The target is a GXWXG domain-containing protein from Aspergillus, and the sequence used here may represent just one of its domains.

Target sequence: MAGPEEQFIQLTKATGLVPESTVENVYNQLKPVPPSFLIGKWDGGDIDTGHIGHKLLKDMKWAGKDFRSVDDGDPIMVYDAEGNRVWREDWGHCSLREMVYRGVTSTAMIYDQKPIFDHFRYVTDNMVAGAMDTPKLFGTKGTYYFYLTRRSSSSL

The binder is a nanobody (VHH) of 122 residues.

Starting design: QVQLQESGGGLVQPGGSLTLSCAASGYTVFIYAMGWFRQAPGKENEGVAAIRWSSGRTTYADSVKGRFTISRDNAKDTVYLRMNSLKPEDTAIYYCASSFNPNLLDSDNLYWGQGTQVTVSS

Computed backbone of the complex, before any changes:
């Protein structure tokens, strides 16, 4: 039986809708990560469960997140019309802190300017799973699940 | 989804004035910019004016500069287009649009209102 990390990777490769409960079950089994694990630059992706967040982040041209330190990061990097990876300044900066989420203490990213917490779990040394926790923005529409993959090419 | 509701269109004489409004609702925290487009009969859709959501920076088509003013009410998530010195060639359906990204002219990723008719004739 494949472990939850391999199961999560397979969910990221699905070509159609994935039931949100399937993603939730796998995510809840993933191990925590400390804040220092997140330092670096990350490419973003998601798992399409039919959650409205899939379209919203796609329409933003969301590219990923950059963390310079636990006190300073850029939660929303986007692609501009020329394909350059740029910071979306009106979403501000962020910090990383340990937080209990669904009974597990792991790293959360806290937006400086938005009522949103992103909760991370371990997948590989180069990949984390994320759950967007924002009752004020999404209410009862479920959880948006995403992932970050460590950028392996150039330092920016 | 973001929903856009236009109002304020109508019939006006040449040289007259009209103010259009567009109220945004749903996920408005994601809006990067809003603007107005128009389509006259038999013409392609053209951009008229746009405003950056956070900074308030504006842009205008050359054909409307000095006559039209776009503005935003932050508390109501609403943009306005004040149209002065109206000409018959301003007759069109005016569409409100919003964008979640810096490319304001990428029509495939714009959210659109239903449109409001402006007719300039004597």
């Amino acid at each position: 039986m494949a472990g939850p990390e391999e199961q999560f990777i397979q969910l990221t490769k699905a070509t159609g809708l994935v039931p949100e409960s399937t993603v939730e079950n796998v995510y809840n089994q993933l191990k925590p990560v400390p804040p220092s694990f997140l330092i670096g630059k990350w490419d973003g992706g998601d798992i399409d469960t039919g959650h409205i967040g899939h379209k919203l982040l796609k329409d933003m041209k969301w590219a990923g997140k950059d963390f310079r330190s636990v006190d300073d990061g850029d939660p929303i990097m986007v692609y501009d019309a020329e394909g350059n990876r740029v910071w979306r300044e009106d979403w501000g900066h962020c910090s990383l802190r340990e937080m209990v989420y669904r009974g597990v203490t792991s790293t959360a990213m806290i937006y400086d300017q938005k009522p949103i917490f992103d909760h991370f779990r371990y997948v590989t040394d180069n990949m984390v799973a994320g759950a967007m926790d924002t009752p004020k923005l999404f209410g009862t529409k479920g959880t948006y699940y995403f992932y970050l993959t460590r950028r392996s090419s150039s330092s920016l | 989804q973001v929903q856009l509701q236009e109002s304020g269109g109508g019939l006006v004489q040449p040289g007259g004035s009209l103010t259009l409004s567009c109220a945004a609702s749903g996920y408005t925290v994601f809006i990067y910019a809003m603007g107005w487009f128009r389509q006259a009969p038999g013409k392609e859709n053209e951009g008229v004016a746009a405003i950056r959501w956070s900074s308030g920076r504006t842009t205008y088509a050359d054909s409307v500069k000095g006559r039209f003013t776009i503005s935003r009410d932050n508390a109501k998530d609403t943009v306005y287009l004040r149209m002065n010195s109206l000409k018959p060639e301003d007759t069109a359906i005016y569409y409100c649009a919003s964008s979640f990204n810096p490319n304001l002219l990428d029509s495939d990723n714009l959210y659109w209102g239903q449109g409001t008719q402006v007719t300039v004739s004597s």

Residues are numbered sequentially along each chain, without an antibody numbering scheme. Every structure and binding effect described here is computed, and none has been measured.

The site includes a helical stretch of the target from I52 to M60, a hydrophobic patch around W91, L137 and F138, and a polar run of R88, E89 and D90. In the starting model, the binder's CDR1 lies against the hydrophobic residues and R88, its CDR2 reaches E89, and its CDR3 runs past D59, K61 and A81. Each design adds mutations to the working design, the best one so far, and is compared with it.

What does N101K+D106G in CDR3 do to the starting design? The result ranks worse and is dropped. Binder N101 hydrogen-bonds to the backbone of target D59 and lies against M60 and K61, while binder D106 only grazes K61. The mutant cannot be placed reliably, so its contacts are unknown. Adding a positive charge and removing a negative one near a target lysine may be unfavorable.

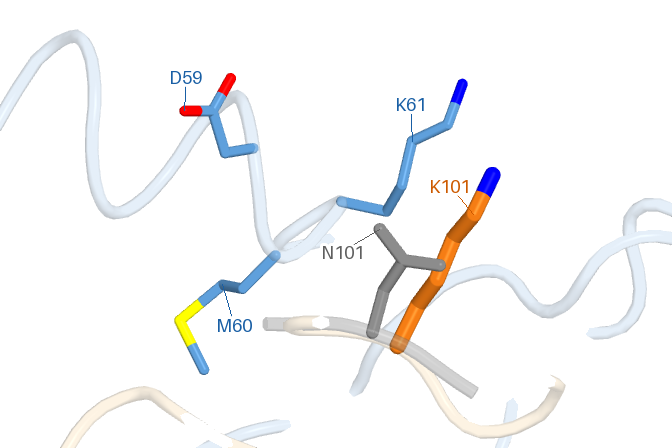
N101K near target D59, M60 and K61, with the old side chain gray, the new one orange and target residues blue. In every panel, a dashed line is a polar contact in that particular model; only those that persist from model to model count as bonds in the text.

How does P102V, also in CDR3, fare? It is predicted to bind better and becomes the working design. The proline has no lasting contact with the target, whereas valine rests against target V78 and D80. Binder N103 also gains contact with target D80 and a hydrogen bond to the backbone of A81. A compact, branched side chain seems to suit this surface.

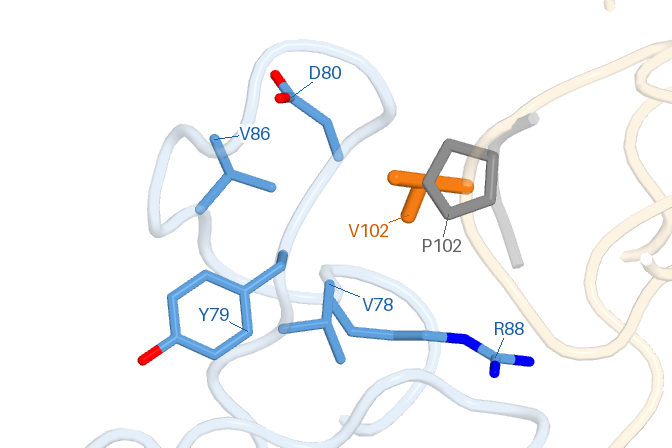
P102V beside target V78, Y79, D80, V86 and R88.

What happens with V29W+L104G, in CDR1 and CDR3? The modelled interface improves, and both mutations are carried forward. Binder V29 touches target K114 and L137. Tryptophan keeps these, extends to P115, I116 and K136, and adds a backbone hydrogen bond to W91. Binder Y27 and F30 now reach target L137 too, although N103 loses D80. Neither leucine nor glycine at 104 engages the target. The broad indole ring is the likelier source of the gain, but it is not tested alone.

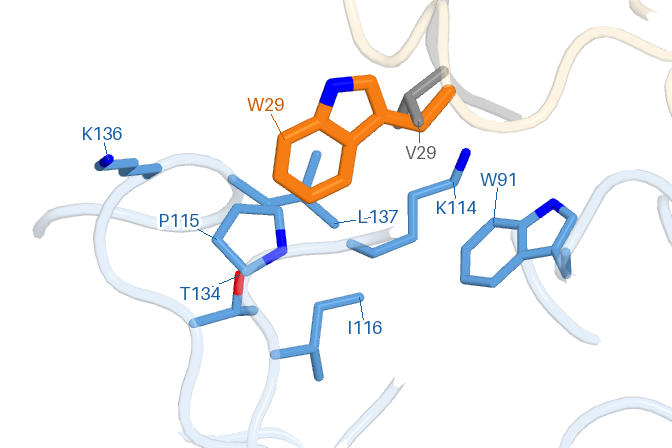
V29W among target W91, K114, P115, I116 and L137.

How does Y27V+S54N, in CDR1 and CDR2, compare? Predicted affinity is lower, so the working design stays. Binder Y27 spans target I52, L56, L137, F138 and K141, while valine reaches only L56 and F138. Binder W29 also loses its bond to target W91. At 54, asparagine keeps serine's contact with target D90 and adds a hydrogen bond, which apparently cannot make up for the lost hydrophobic coverage.

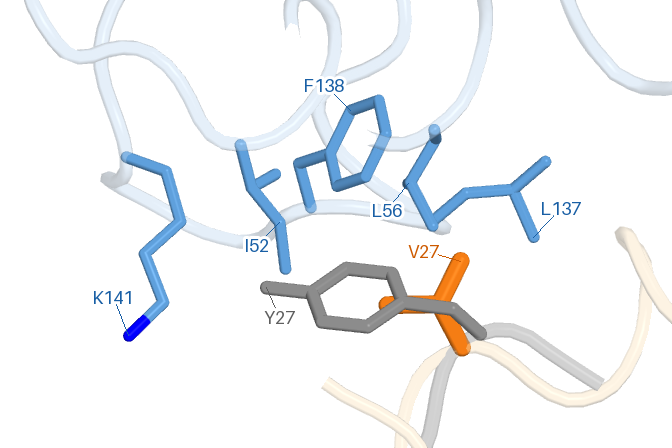
Y27V with target I52, L56, L137, F138 and K141.

What is the effect of N109Q in CDR3? It ranks about the same and is not adopted. Binder N109 hydrogen-bonds to target D59, while the longer glutamine only brushes K58, D59 and K61. That exposed bond may be worth little, since water can take its place.

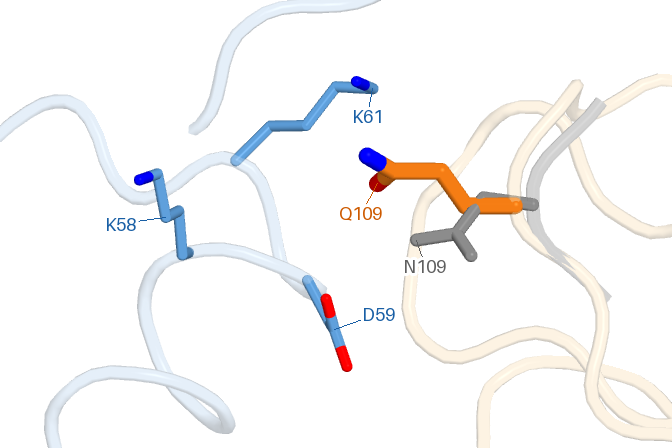
N109Q near target K58, D59 and K61.

Where does I31Y+F100Y, in CDR1 and CDR3, leave the design? It ranks worse and is set aside. Both positions keep their backbone hydrogen bonds to target R88, and Y100 adds target M60 to the phenylalanine's contacts with L56 and D59. Elsewhere, binder Y111 gains a bond to target K55, but Y27 loses L137 and W29 loses its bond to W91. The extra bulk may unsettle CDR1, though either mutation could be responsible.

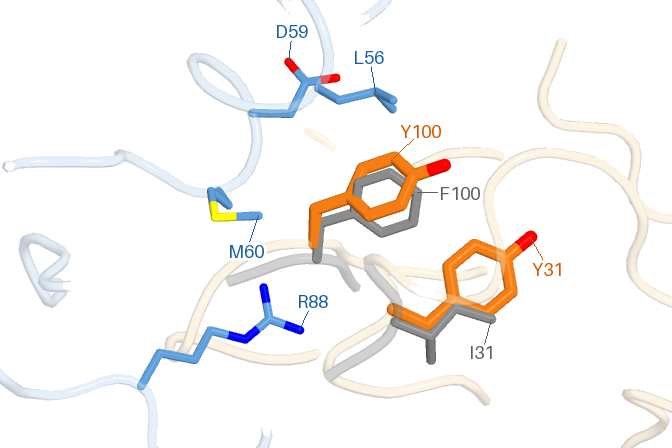
F100Y and I31Y with target L56, D59, M60 and R88.

What about Y27F+I31S, both in CDR1? This design is predicted to bind worse and is discarded. Phenylalanine holds target I52, L56 and F138 but misses L137 and K141, and serine preserves the backbone bond to R88. Binder W29 trades target P115 and its hydrogen bond to W91 for nonpolar contact with W91 and F138. Tyrosine's hydroxyl may help seat the loop, but the change at 31 clouds that reading.

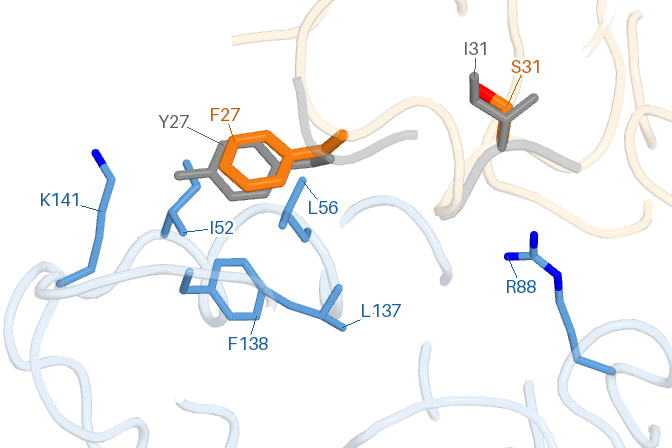
Y27F and I31S with target I52, L56, R88, L137, F138 and K141.

How does the same loop respond to Y27D+I31W? The modelled interface deteriorates sharply, and the pair is rejected. Of the tyrosine's partners, aspartate retains only target L56. W31 keeps the backbone bond to target R88, but the nanobody shifts, and binder W29 loses P115 and its bond to W91. A short, charged side chain is probably a poor cover for this hydrophobic patch, and the bulky tryptophan may add to the damage.

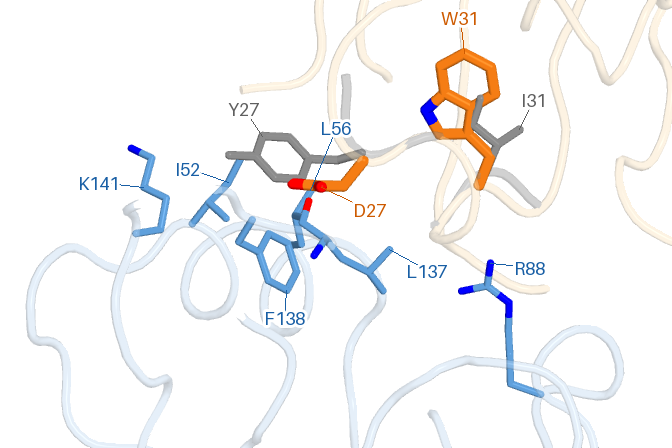
Y27D and I31W with target I52, L56, R88, L137 and F138.

What does S54D in CDR2 do? Predicted affinity is much lower, and serine stays. Both side chains touch target D90, but aspartate brings a negative charge right up to it. Binder Y27 also loses target L137. With only one mutation made, repulsion between the carboxylates is the natural inference.

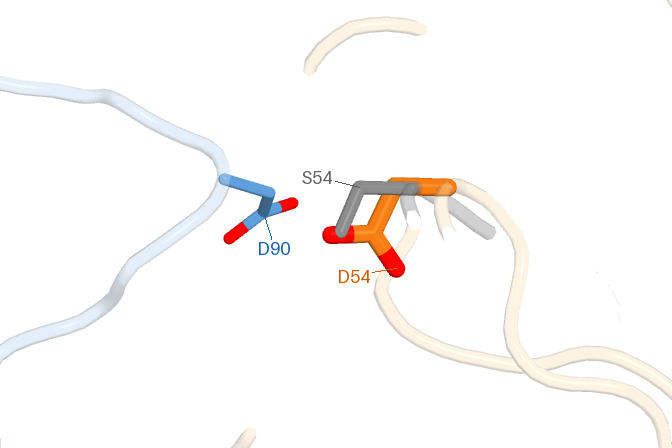
S54D next to target D90.

How does Y27H+R52S, in CDR1 and CDR2, perform? It ranks worse, leaving the working design unchanged. The smaller, more polar histidine keeps target I52 and L56 but gives up L137, F138 and K141. Binder R52 forms a salt bridge with target E89, whereas serine makes no stable contact. Either loss could explain the result.

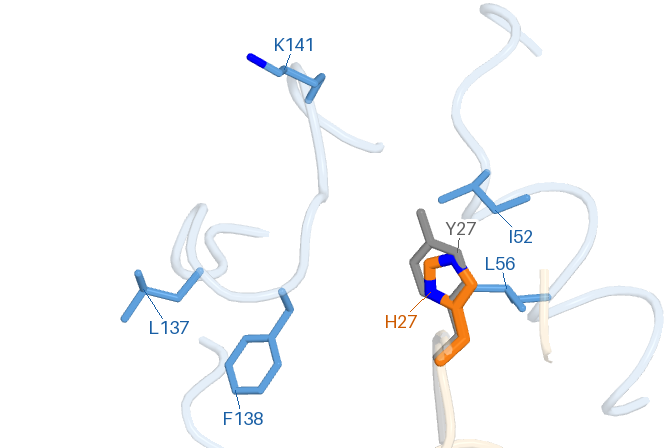
Y27H with target I52, L56, L137, F138 and K141.

What comes of F100Y+N109F in CDR3? The design is predicted to bind worse and is not kept. Y100 again adds target M60 while holding L56, D59 and the backbone bond to R88. F109 loses the asparagine's bond to target D59 and finds no partner. Glutamine loses that bond without penalty, so an unburied ring at 109 or the hydroxyl at 100 is a more plausible cause.

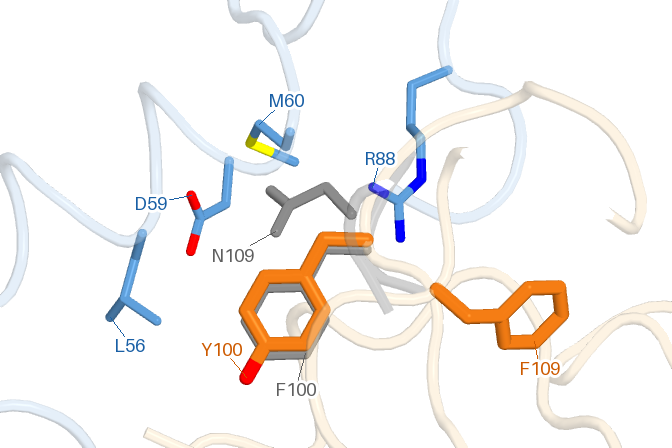
F100Y and N109F with target L56, D59, M60 and R88.

And F100A+N103D, in the same loop? Predicted affinity is higher, and this becomes the working design. Alanine gives up phenylalanine's contact with target L56 but keeps D59 and the backbone bond to R88. Aspartate retains asparagine's contact and hydrogen bond with target A81 and adds a salt bridge to K61. The charge pair may drive the gain, although the two mutations are not separated. Position 100 evidently can do without a ring.

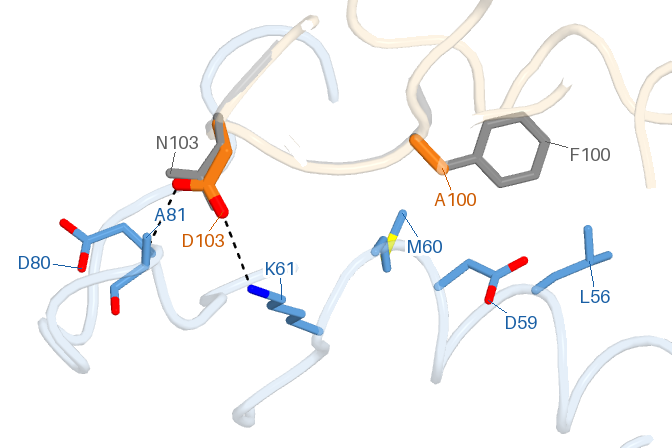
F100A and N103D with target L56, D59, M60, K61 and A81.

What follows from F30Y+R52L, in CDR1 and CDR2? The design ranks far worse and is dropped. Binder F30 nestles among target L56, M60, W91 and L137. Tyrosine keeps the backbone bond to R88 but loses W91 and L137, and binder W29 moves from target K114 and P115 toward W91 and F138. Leucine at 52 forfeits the salt bridge to target E89. A hydroxyl may fit poorly in this nonpolar pocket, but the lost charge pair could matter as much.

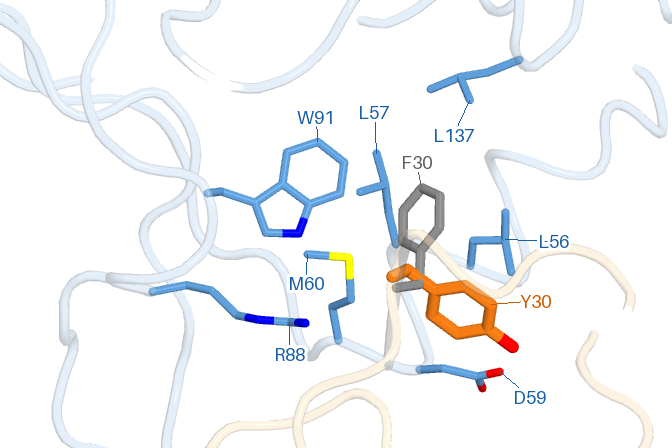
F30Y among target L56, M60, R88, W91 and L137.

How does W29Y+F30I in CDR1 turn out? It is predicted to bind much worse and is rejected. Tyrosine touches target K114 and L137 but lacks the tryptophan's reach to P115 and I116. Isoleucine holds none of F30's contacts. The nanobody shifts, and the salt bridges from binder R52 and D103 both break. This suggests that the two original rings together anchor the pose.

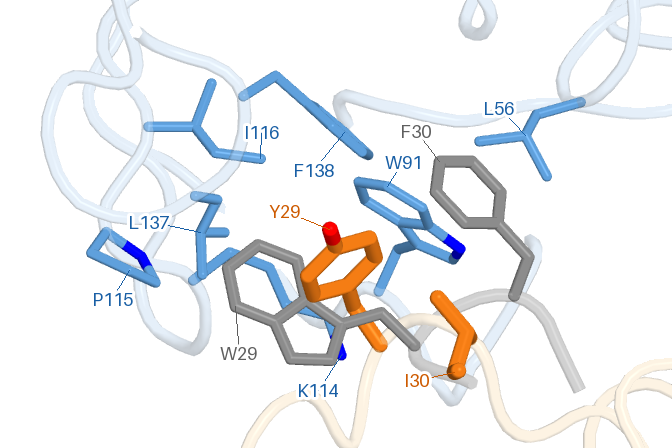
W29Y and F30I with target L56, W91, K114, P115, I116 and L137.

What does N109Y do in CDR3? The modelled interface deteriorates, so asparagine stays. Tyrosine loses the bond to target D59 and has no stable contact of its own. Binder N101 gains bonds to the backbone of target M60 and Y79, but binder F30 and I31 lose theirs to R88, and V102 leaves V78. A ring here seems to disturb the fit without finding a surface to cover.

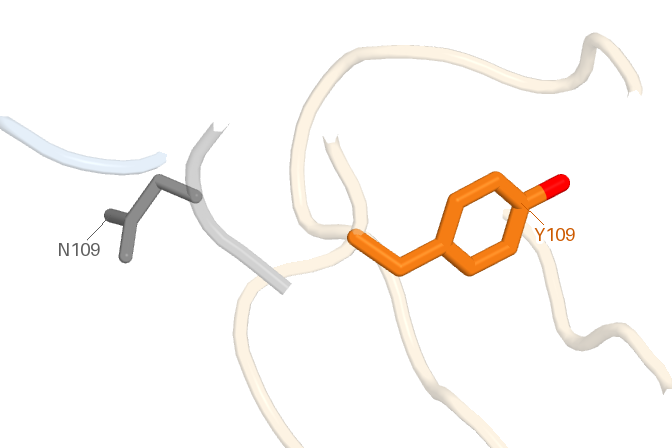
N109Y, with the old binder laid onto the new pose and no target residue near enough to draw.

How does V102W in CDR3 compare? It ranks worse, and valine is retained. Valine sits against target V78 and D80, whereas tryptophan never settles on the target. The indole is probably too large for this spot.

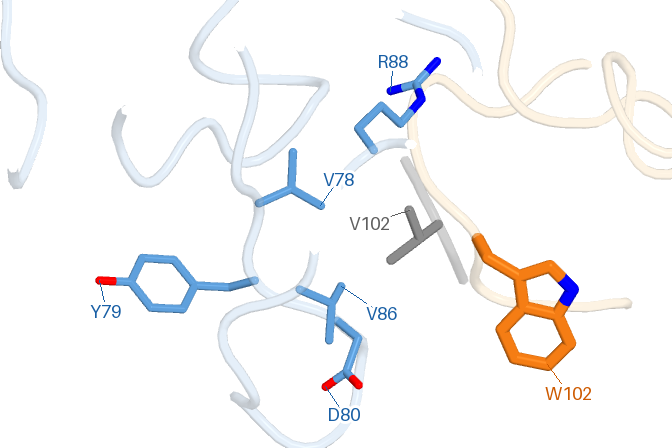
V102W beside target V78, Y79, D80, V86 and R88.

What is the result of W29M+A100I, in CDR1 and CDR3? Predicted affinity is lower, and neither mutation is kept. Methionine touches target L137 and F138, abandoning the tryptophan's K114, P115 and I116, and binder Y27 and F30 both lose L137. Isoleucine adds target L56 and M60 to the alanine's contacts. That gain apparently does not offset the loss of the broad ring.

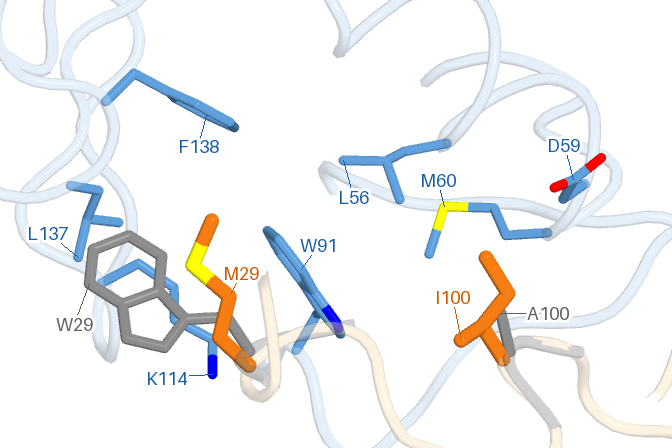
W29M and A100I with target L56, D59, M60, K114, L137 and F138.

The best design overall carries V29W+F100A+P102V+N103D+L104G. It ranks far better than the starting design, and its interface is predicted with confidence.

Final design: QVQLQESGGGLVQPGGSLTLSCAASGYTWFIYAMGWFRQAPGKENEGVAAIRWSSGRTTYADSVKGRFTISRDNAKDTVYLRMNSLKPEDTAIYYCASSANVDGLDSDNLYWGQGTQVTVSS

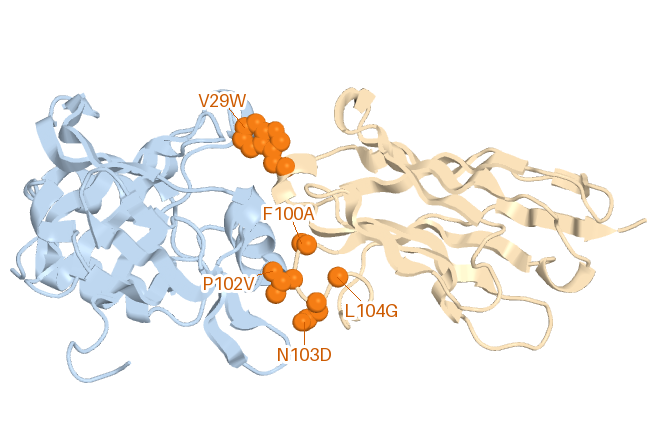
The final complex, with the target pale blue, the binder pale orange and the side chains that differ from the start as orange spheres.

Against this target, the predictions favor an aromatic cluster in the binder's CDR1: tyrosine at 27 over target I52, L56, L137 and F138, tryptophan at 29 reaching K114, P115 and I116, and phenylalanine at 30 among L56, M60, W91 and L137. Most of this evidence comes from paired mutations, so individual contributions are uncertain. Binder positions 30, 31 and 100 bond to target R88 through their backbones, and alanine suffices at 100.

Around this core, the predictions favor a compact hydrophobic residue at binder position 102 and matched charges, with arginine at 52 facing target E89 and aspartate at 103 facing target K61. Position 54 is best left neutral, and 109 suits an amide side chain. They disfavor an acid beside target D90, large rings at 102 or 109, and replacements that shrink or add polarity to the CDR1 cluster.